Tuning a nanobody against a PTS EIIB type-2 domain

The starting design is a nanobody modelled against a largely hydrophobic patch on a PTS EIIB type-2 domain-containing protein from Chloroflexota. All structures and outcomes here are computed predictions, unconfirmed by experiment.

Target: MKKLRIMTVCGFGLGSSMILKITLDGILKENNIQAETFCADSTTAVGESFDVVFTSRDMSQLFKNVNKPVVVIDNFLSKDEIRSKGLEVVQKAAAES

Starting binder: ELQLVESGGGLVQAGGSLTVSCAASGDVSGILVMGWSRQAPGKERELVAEILFDGRTRYADTVKGRFTISRDNAKNTLYLQMNSLKPEDTAMYYCAAIRMTVDDDLEMHWGQGTQVTVSG

Here is the predicted structure of the unmutated complex.
Amino acid sequence: MKKLRIMTVCGFGLGSSMILKITLDGILKENNIQAETFCADSTTAVGESFDVVFTSRDMSQLFKNVNKPVVVIDNFLSKDEIRSKGLEVVQKAAAES
Amino acid sequence: ELQLVESGGGLVQAGGSLTVSCAASGDVSGILVMGWSRQAPGKERELVAEILFDGRTRYADTVKGRFTISRDNAKNTLYLQMNSLKPEDTAMYYCAAIRMTVDDDLEMHWGQGTQVTVSG
Repeated sequence: MKKLRIMTVCGFGLGSSMILKITLDGILKENNIQAETFCADSTTAVGESFDVVFTSRDMSQLFKNVNKPVVVIDNFLSKDEIRSKGLEVVQKAAAES
Repeated sequence: ELQLVESGGGLVQAGGSLTVSCAASGDVSGILVMGWSRQAPGKERELVAEILFDGRTRYADTVKGRFTISRDNAKNTLYLQMNSLKPEDTAMYYCAAIRMTVDDDLEMHWGQGTQVTVSG
């Protein structure tokens, strides 16, 4: 059975894609959502297999032609922002898989 | 409380080399990434290099091939080896770390900075 795949991609900043992944893992656990999260490099991200991507505003242009949900996060240290922008998107994707 | 203290800054001639250090002390648990940022007068602070807890490194394009970040886990000390220094590398260099607390909160910590001045 293939789990929902959620990709994190950030262009720069101290460990920002890993921070997104770790924070998202916590939110998924709080909500009992089964998903695989992973970090991707901006140069390889478009070639990855994913269902949802969380990214920074400057990297969101990579996904303008992708027919999958793109969640744009401005403050990667804000768990509240990540939850408020991303939770319903992830819940909808999980329900459809 | 996690404390970060930089040292090793100074005056160096263009083309020279310098190593700056960052000693981590206090609550060193849960560190996910450490790195170096720099700020020149009148400019925004910029990321220079980072090292993740799994050992992966990243560098700003302006320093690639000249700077090397490393970490000594036994000493909880982060290093930045700077080679082929240029006047534009002149800045206050700050050590930074992001740690996850036992409550799964993320905290960013900064050192006080060490000045690097490249003349010539």

Numbering is sequential along each chain, rather than by an antibody scheme. The patch joins target loop residues Gly13, Leu14, Gly15 and Leu77 with helical Met18 and Ile19. Over it the binder lays Leu32 and Val33 of CDR1, framework Leu47, Glu50, Leu52 and Phe53 of CDR2, and Ile98, Leu106 and Met108 of CDR3.

Problem 1. Binder Glu50 touches target Leu14 and hydrogen-bonds to the target's Gly15 backbone, Phe53 rests on target Met18, and Ala97 grazes target Leu14. How does Glu50Met/Phe53Val/Ala97Ser fare?

Solution. It underperforms the start in silico and cannot be placed reliably. Methionine cannot reproduce glutamate's hydrogen bond, which is one possible cause.

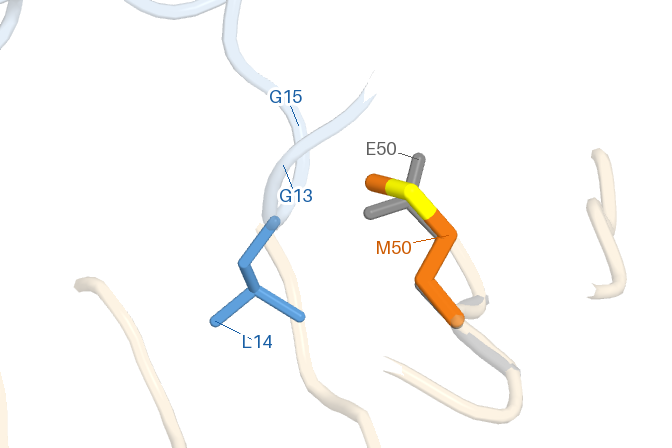
Glu50Met overlaid on the earlier pose, with the old side chain gray, the new one orange, and target Gly13, Leu14 and Gly15 blue. Each close-up shows one of several predicted models, with close polar atoms joined by dashes; only those that persist from model to model count as bonds in the text.

Problem 2. Binder Leu52 meets target Met18, while Ile98 sits among target Leu14, Ile19 and Leu77. What does Leu52Ile/Ile98Phe do?

Solution. The pair is predicted to be deleterious, leaving the pose uncertain. A ring may be too bulky at 98.

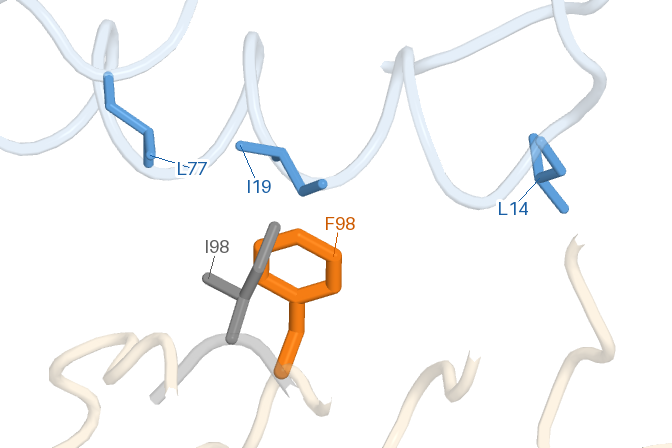
Ile98Phe beside target Leu14, Ile19 and Leu77.

Problem 3. Glu50Gln/Ile98Phe/Leu106Phe/Met108Trp neutralizes the hydrogen-bonding glutamate and enlarges three binder residues touching target Leu77. What follows?

Solution. The mutant underperforms in silico, without a dependable pose. Three new aromatics may crowd one another.

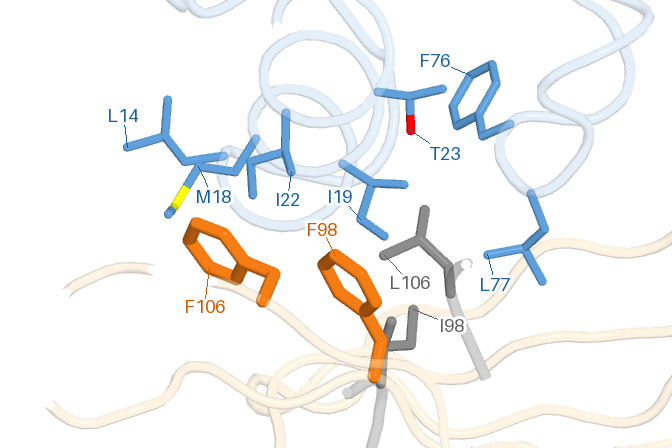
Ile98Phe/Leu106Phe near target Leu14, Ile19, Phe76 and Leu77.

Problem 4. Binder Phe53 contacts target Met18, which Asp54 grazes. Arg58 brushes target Cys10 and Ser17, and Leu106 lies against target Ile19 and Leu77. What of Phe53Trp/Asp54Glu/Arg58Glu/Leu106Phe?

Solution. It outperforms the start in silico and becomes the running best. Phe106 keeps both hydrophobic partners, while the other edited residues make no lasting contact. The ring may cover the patch better, though the added negative charge could also matter.

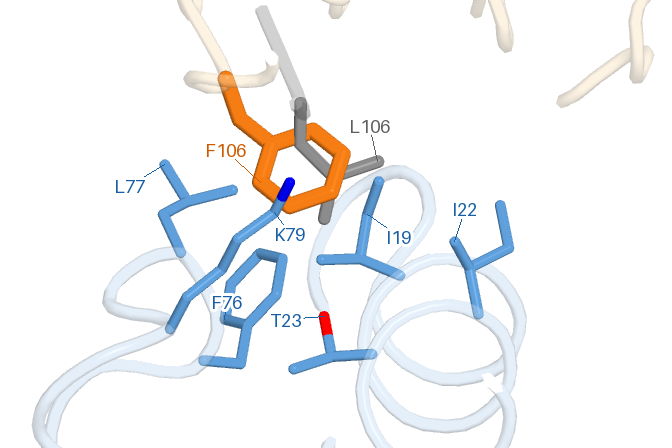
Leu106Phe with target Ile19, Ile22, Leu77 and Lys79.

Problem 5. Binder Leu52 touches target Met18, and Ile98 and Phe106 share target Ile19 and Leu77. How does Leu52Phe/Ile98Asn/Phe106Met compare?

Solution. It is predicted to be strongly deleterious, and no trustworthy pose emerges. Burying polar asparagine among hydrophobic side chains is a plausible cost.

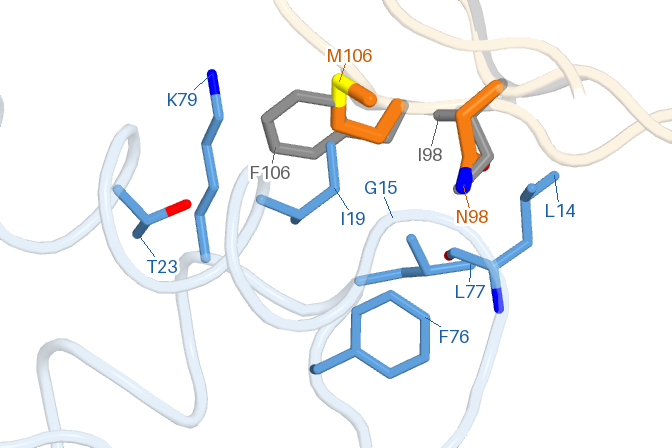
Ile98Asn/Phe106Met overlaid on the earlier pose, near target Leu14, Ile19 and Leu77.

Problem 6. Binder Val33 fits against target Leu14, Gly15 and Met18, and Phe106 against target Ile19 and Leu77. What happens with Val33Leu/Phe106Trp?

Solution. This mutant underperforms in silico, its placement unresolved. Either larger side chain could exceed the available room.

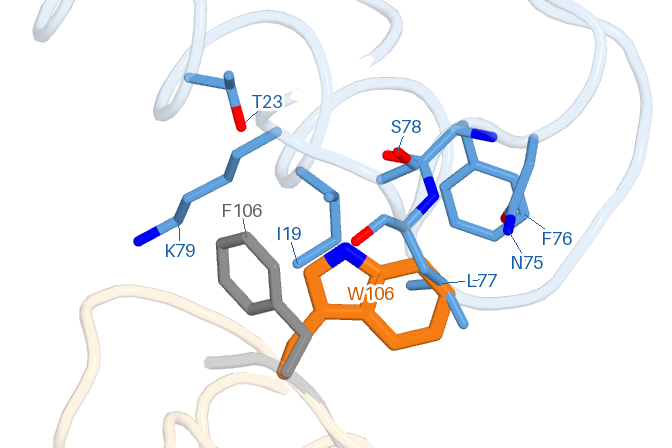
Phe106Trp overlaid on the earlier pose, near target Ile19, Leu77 and Lys79.

Problem 7. Binder Phe106 and Met108 both contact target Leu77. What is the effect of Phe106Leu/Met108Leu?

Solution. It is predicted to be neutral and is not kept. Both leucines retain their predecessors' partners, while contacts elsewhere shift: Trp53 gains target Met18, for example, and Val33 loses it. Leucine seems adequate at 106 here.

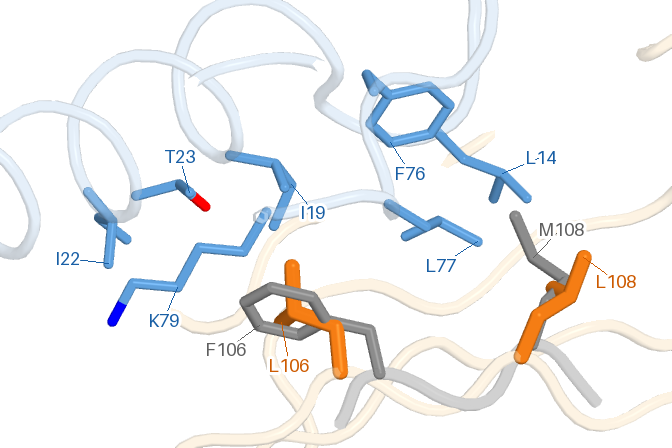
Phe106Leu/Met108Leu beside target Leu14, Ile19 and Leu77.

Problem 8. Binder Leu52 leans on target Met18, and Met108 on target Leu77. Where does Leu52Phe/Met108Glu land?

Solution. It roughly ties in silico, so the running best stands. Phe52 additionally reaches target Gly15, but Val33 loses target Met18, perhaps offsetting the gain. Glu108 still touches target Leu77, presumably through its methylene groups.

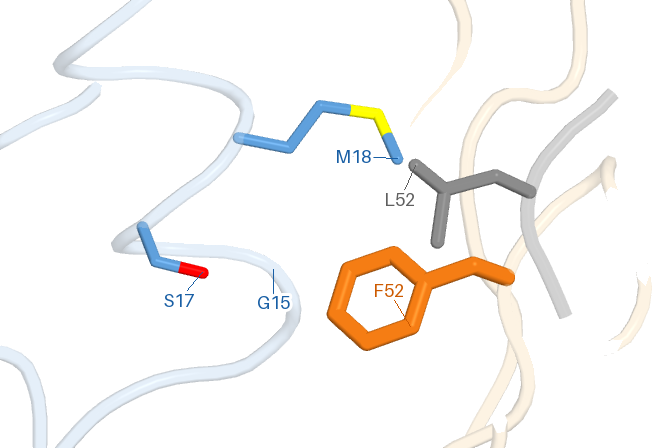
Leu52Phe with target Gly15, Ser17 and Met18.

Problem 9. Binder Glu50 bonds to target Gly15, Leu52 and Ile98 cover the hydrophobic patch, and the Asp104 backbone hydrogen-bonds to target Lys79. What about Glu50Lys/Leu52Tyr/Ile98Met/Asp104His?

Solution. It underperforms badly in silico, with no reliable pose. Lysine cannot accept a hydrogen bond as glutamate does, although any of these edits could contribute.

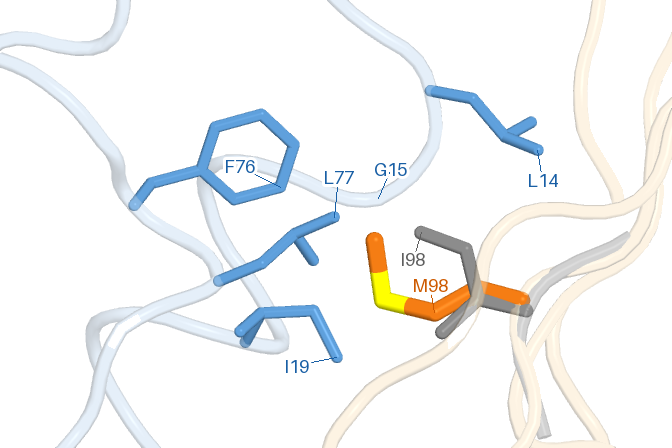
Ile98Met overlaid on the earlier pose, among target Leu14, Ile19 and Leu77.

Problem 10. Binder Glu54, Glu58 and Met100 lack stable contacts, whereas Phe106 touches target Ile19 and Leu77. How does Glu54Asp/Glu58Arg/Met100Arg/Phe106Leu do?

Solution. The set is predicted to be deleterious, and its pose is doubtful. Since mutant 7 tolerates Leu106, suspicion falls on the added positive charge.

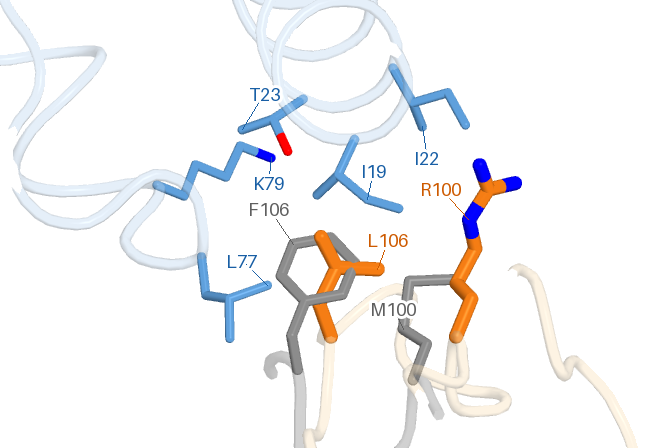
Met100Arg/Phe106Leu near target Ile19, Leu77 and Lys79.

Problem 11. Binder Trp53 has no consistent partner, Ala96 skims target Leu14, and Met108 meets target Leu77. What comes of Trp53Tyr/Ala96Gly/Met108Glu?

Solution. Predicted to be beneficial, it becomes the running best. Tyr53 engages target Met18, Glu108 keeps target Leu77, and framework Trp110 gains target Leu14, which Gly96 still skims. Removing alanine's methyl may let Trp110 settle closer, but no edit is tested alone.

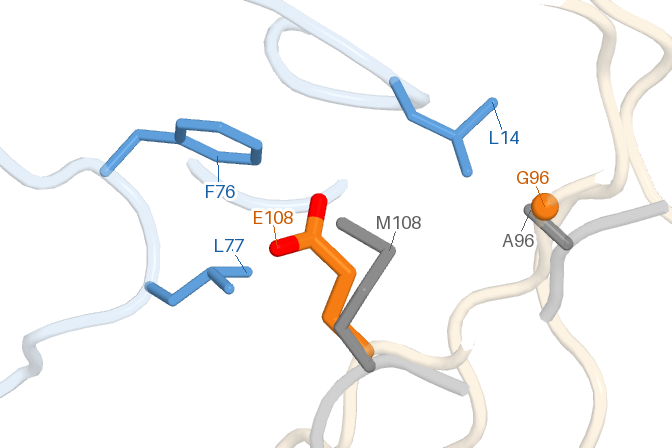
Ala96Gly/Met108Glu with target Leu14, Phe76 and Leu77.

Problem 12. Binder Val33 contacts target Leu14, Gly15 and Met18, and Phe106 now meets target Ile19, Ile22 and Lys79. What does Val33Thr/Phe106Met change?

Solution. The mutant underperforms sharply in silico and lacks a credible pose. A buried hydroxyl at 33 or a flexible chain at 106 might loosen the fit.

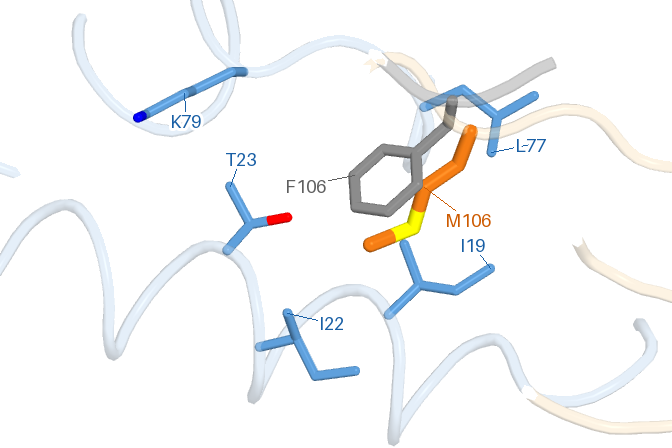
Phe106Met beside target Ile19, Ile22 and Lys79.

Problem 13. Binder Met34 grazes target Leu14, Ile98 touches target Leu14, Ile19 and Phe76, Asp104 bonds to target Lys79, and Glu108 meets target Leu77. How does Met34Val/Ile98Phe/Asp104Tyr/Glu108Phe fare?

Solution. It is predicted to be highly deleterious, with uncertain placement. Phe98 again accompanies a loss, consistent with limited space there.

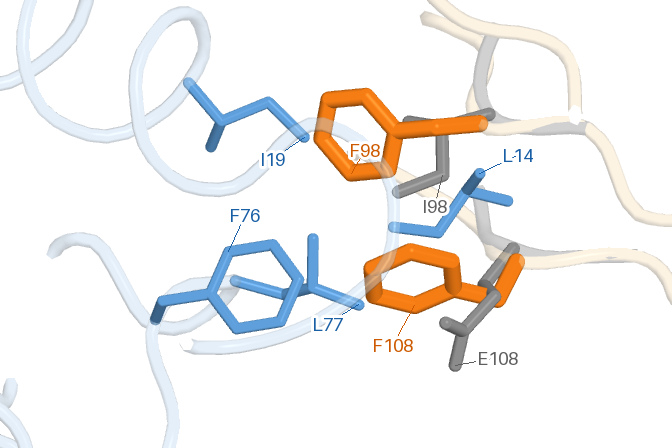
Ile98Phe/Glu108Phe overlaid on the earlier pose, near target Leu14, Ile19, Phe76 and Leu77.

Problem 14. Binder Leu52 rests on target Met18, and Ile98 on target Leu14, Ile19 and Phe76. What results from Leu52Phe/Ile98Val?

Solution. The pair outperforms the running best in silico and replaces it. Phe52 spans target Gly15 and Met18, while Val98 keeps target Leu14 and Ile19 but releases Phe76. Phe52 also appears in neutral mutant 8, so valine may help by easing crowding, though the backgrounds differ.

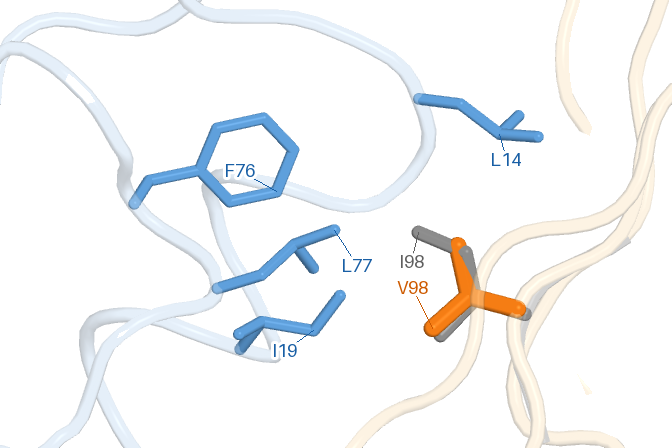
Ile98Val among target Leu14, Ile19, Phe76 and Leu77.

Problem 15. Binder Val33 touches target Leu14 and Gly15, Asp104 bonds to target Lys79, and Phe106 covers target Ile19, Ile22, Leu77 and Lys79. What of Val33Leu/Asp104Lys/Phe106Tyr?

Solution. It underperforms greatly in silico, yielding no convincing pose. Possible causes include crowding at 33, repulsion from target Lys79 and burial of tyrosine's hydroxyl.

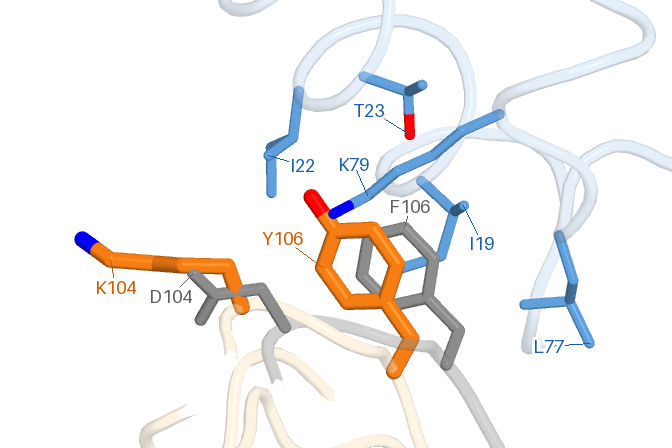
Asp104Lys/Phe106Tyr overlaid on the earlier pose, beside target Ile19, Leu77 and Lys79.

Problem 16. Binder Gly35 brushes target Leu14, and Glu50 bonds to the target's Gly15 backbone. How does Gly35Pro/Glu50Asp compare?

Solution. It is predicted to be strongly deleterious. The binder adopts a different pose, with Asp50 against target Ile19 and Pro35 just reaching it. Aspartate may be too short for the original bond, and proline may distort its strand.

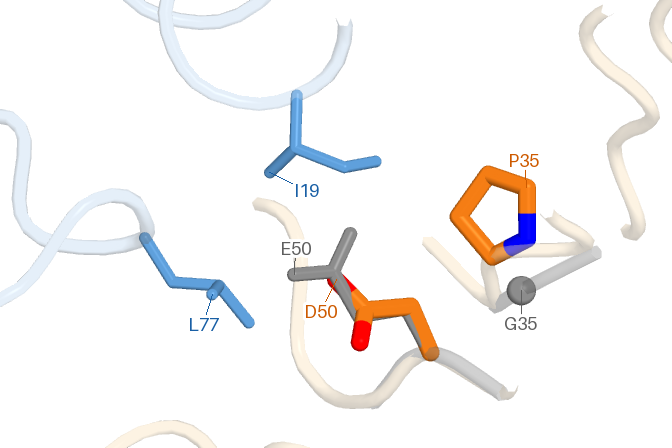
Gly35Pro/Glu50Asp near target Ile19 and Leu77, with the old binder overlaid on the new pose.

Problem 17. Binder Tyr53 contacts target Met18, Gly96 skims target Leu14, and Phe106 spans target Ile19, Ile22, Leu77 and Lys79. What does Tyr53Trp/Gly96Ala/Phe106Pro do?

Solution. It underperforms by a wide margin in silico. Pro106 keeps only target Ile19 and Leu77, Trp53 leaves target Met18, Trp110 leaves target Leu14, and the Asp104 backbone bond disappears. New contacts elsewhere, including with target Phe12, apparently cannot compensate. Proline may reshape CDR3, while the reversions may undo mutant 11's gains.

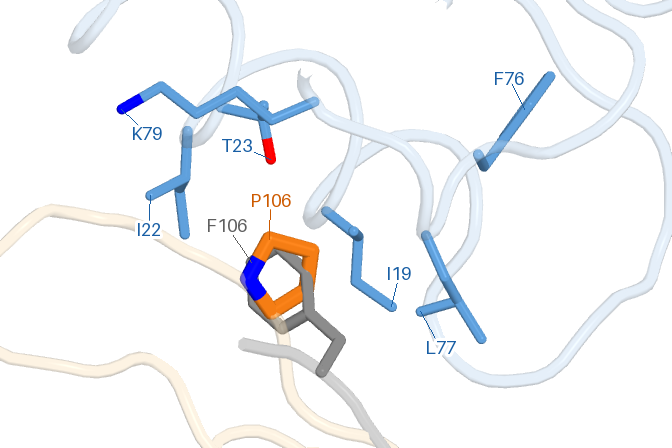
Phe106Pro with target Ile19, Ile22, Leu77 and Lys79.

The overall best is mutant 14, which far outperforms the start in silico, with a moderately confident predicted interface. It carries Leu52Phe/Phe53Tyr/Asp54Glu/Arg58Glu/Ala96Gly/Ile98Val/Leu106Phe/Met108Glu.

Final binder: ELQLVESGGGLVQAGGSLTVSCAASGDVSGILVMGWSRQAPGKERELVAEIFYEGRTEYADTVKGRFTISRDNAKNTLYLQMNSLKPEDTAMYYCGAVRMTVDDDFEEHWGQGTQVTVSG

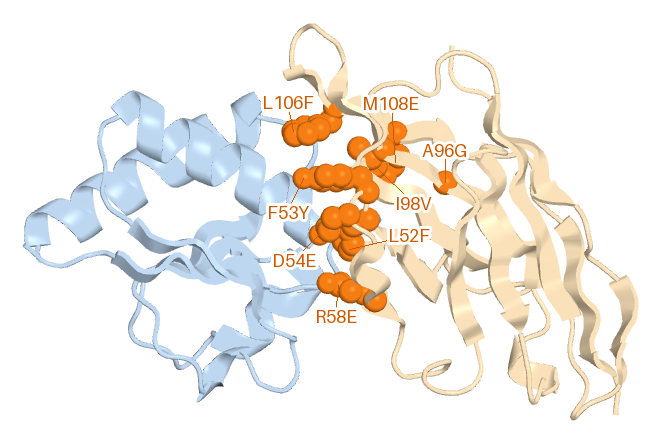
The final complex, with the target pale blue, the binder pale orange, and side chains that differ from the start as orange spheres.

The predictions favor a binder that fits closely around target Leu14, with compact valines at 33 and 98, Gly96 nearby, and support from Leu47 and Trp110. They favor Glu50 bonding to the target's Gly15 backbone, and aromatic Phe52 and Tyr53 over target Met18. In CDR3, they favor Phe106 across target Ile19, Ile22, Leu77 and Lys79, with the Asp104 backbone bonding to that lysine. Binder position 108 is more permissive, contacting target Leu77 as methionine, leucine or glutamate.

Because the edits come in groups, the warnings are inferences. The predictions disfavor replacing the binder's Glu50 or Val33, putting aromatic, long or polar side chains at 98, using methionine, tyrosine or tryptophan at 106, introducing proline at 35 or 106, and adding positive charge around the interface.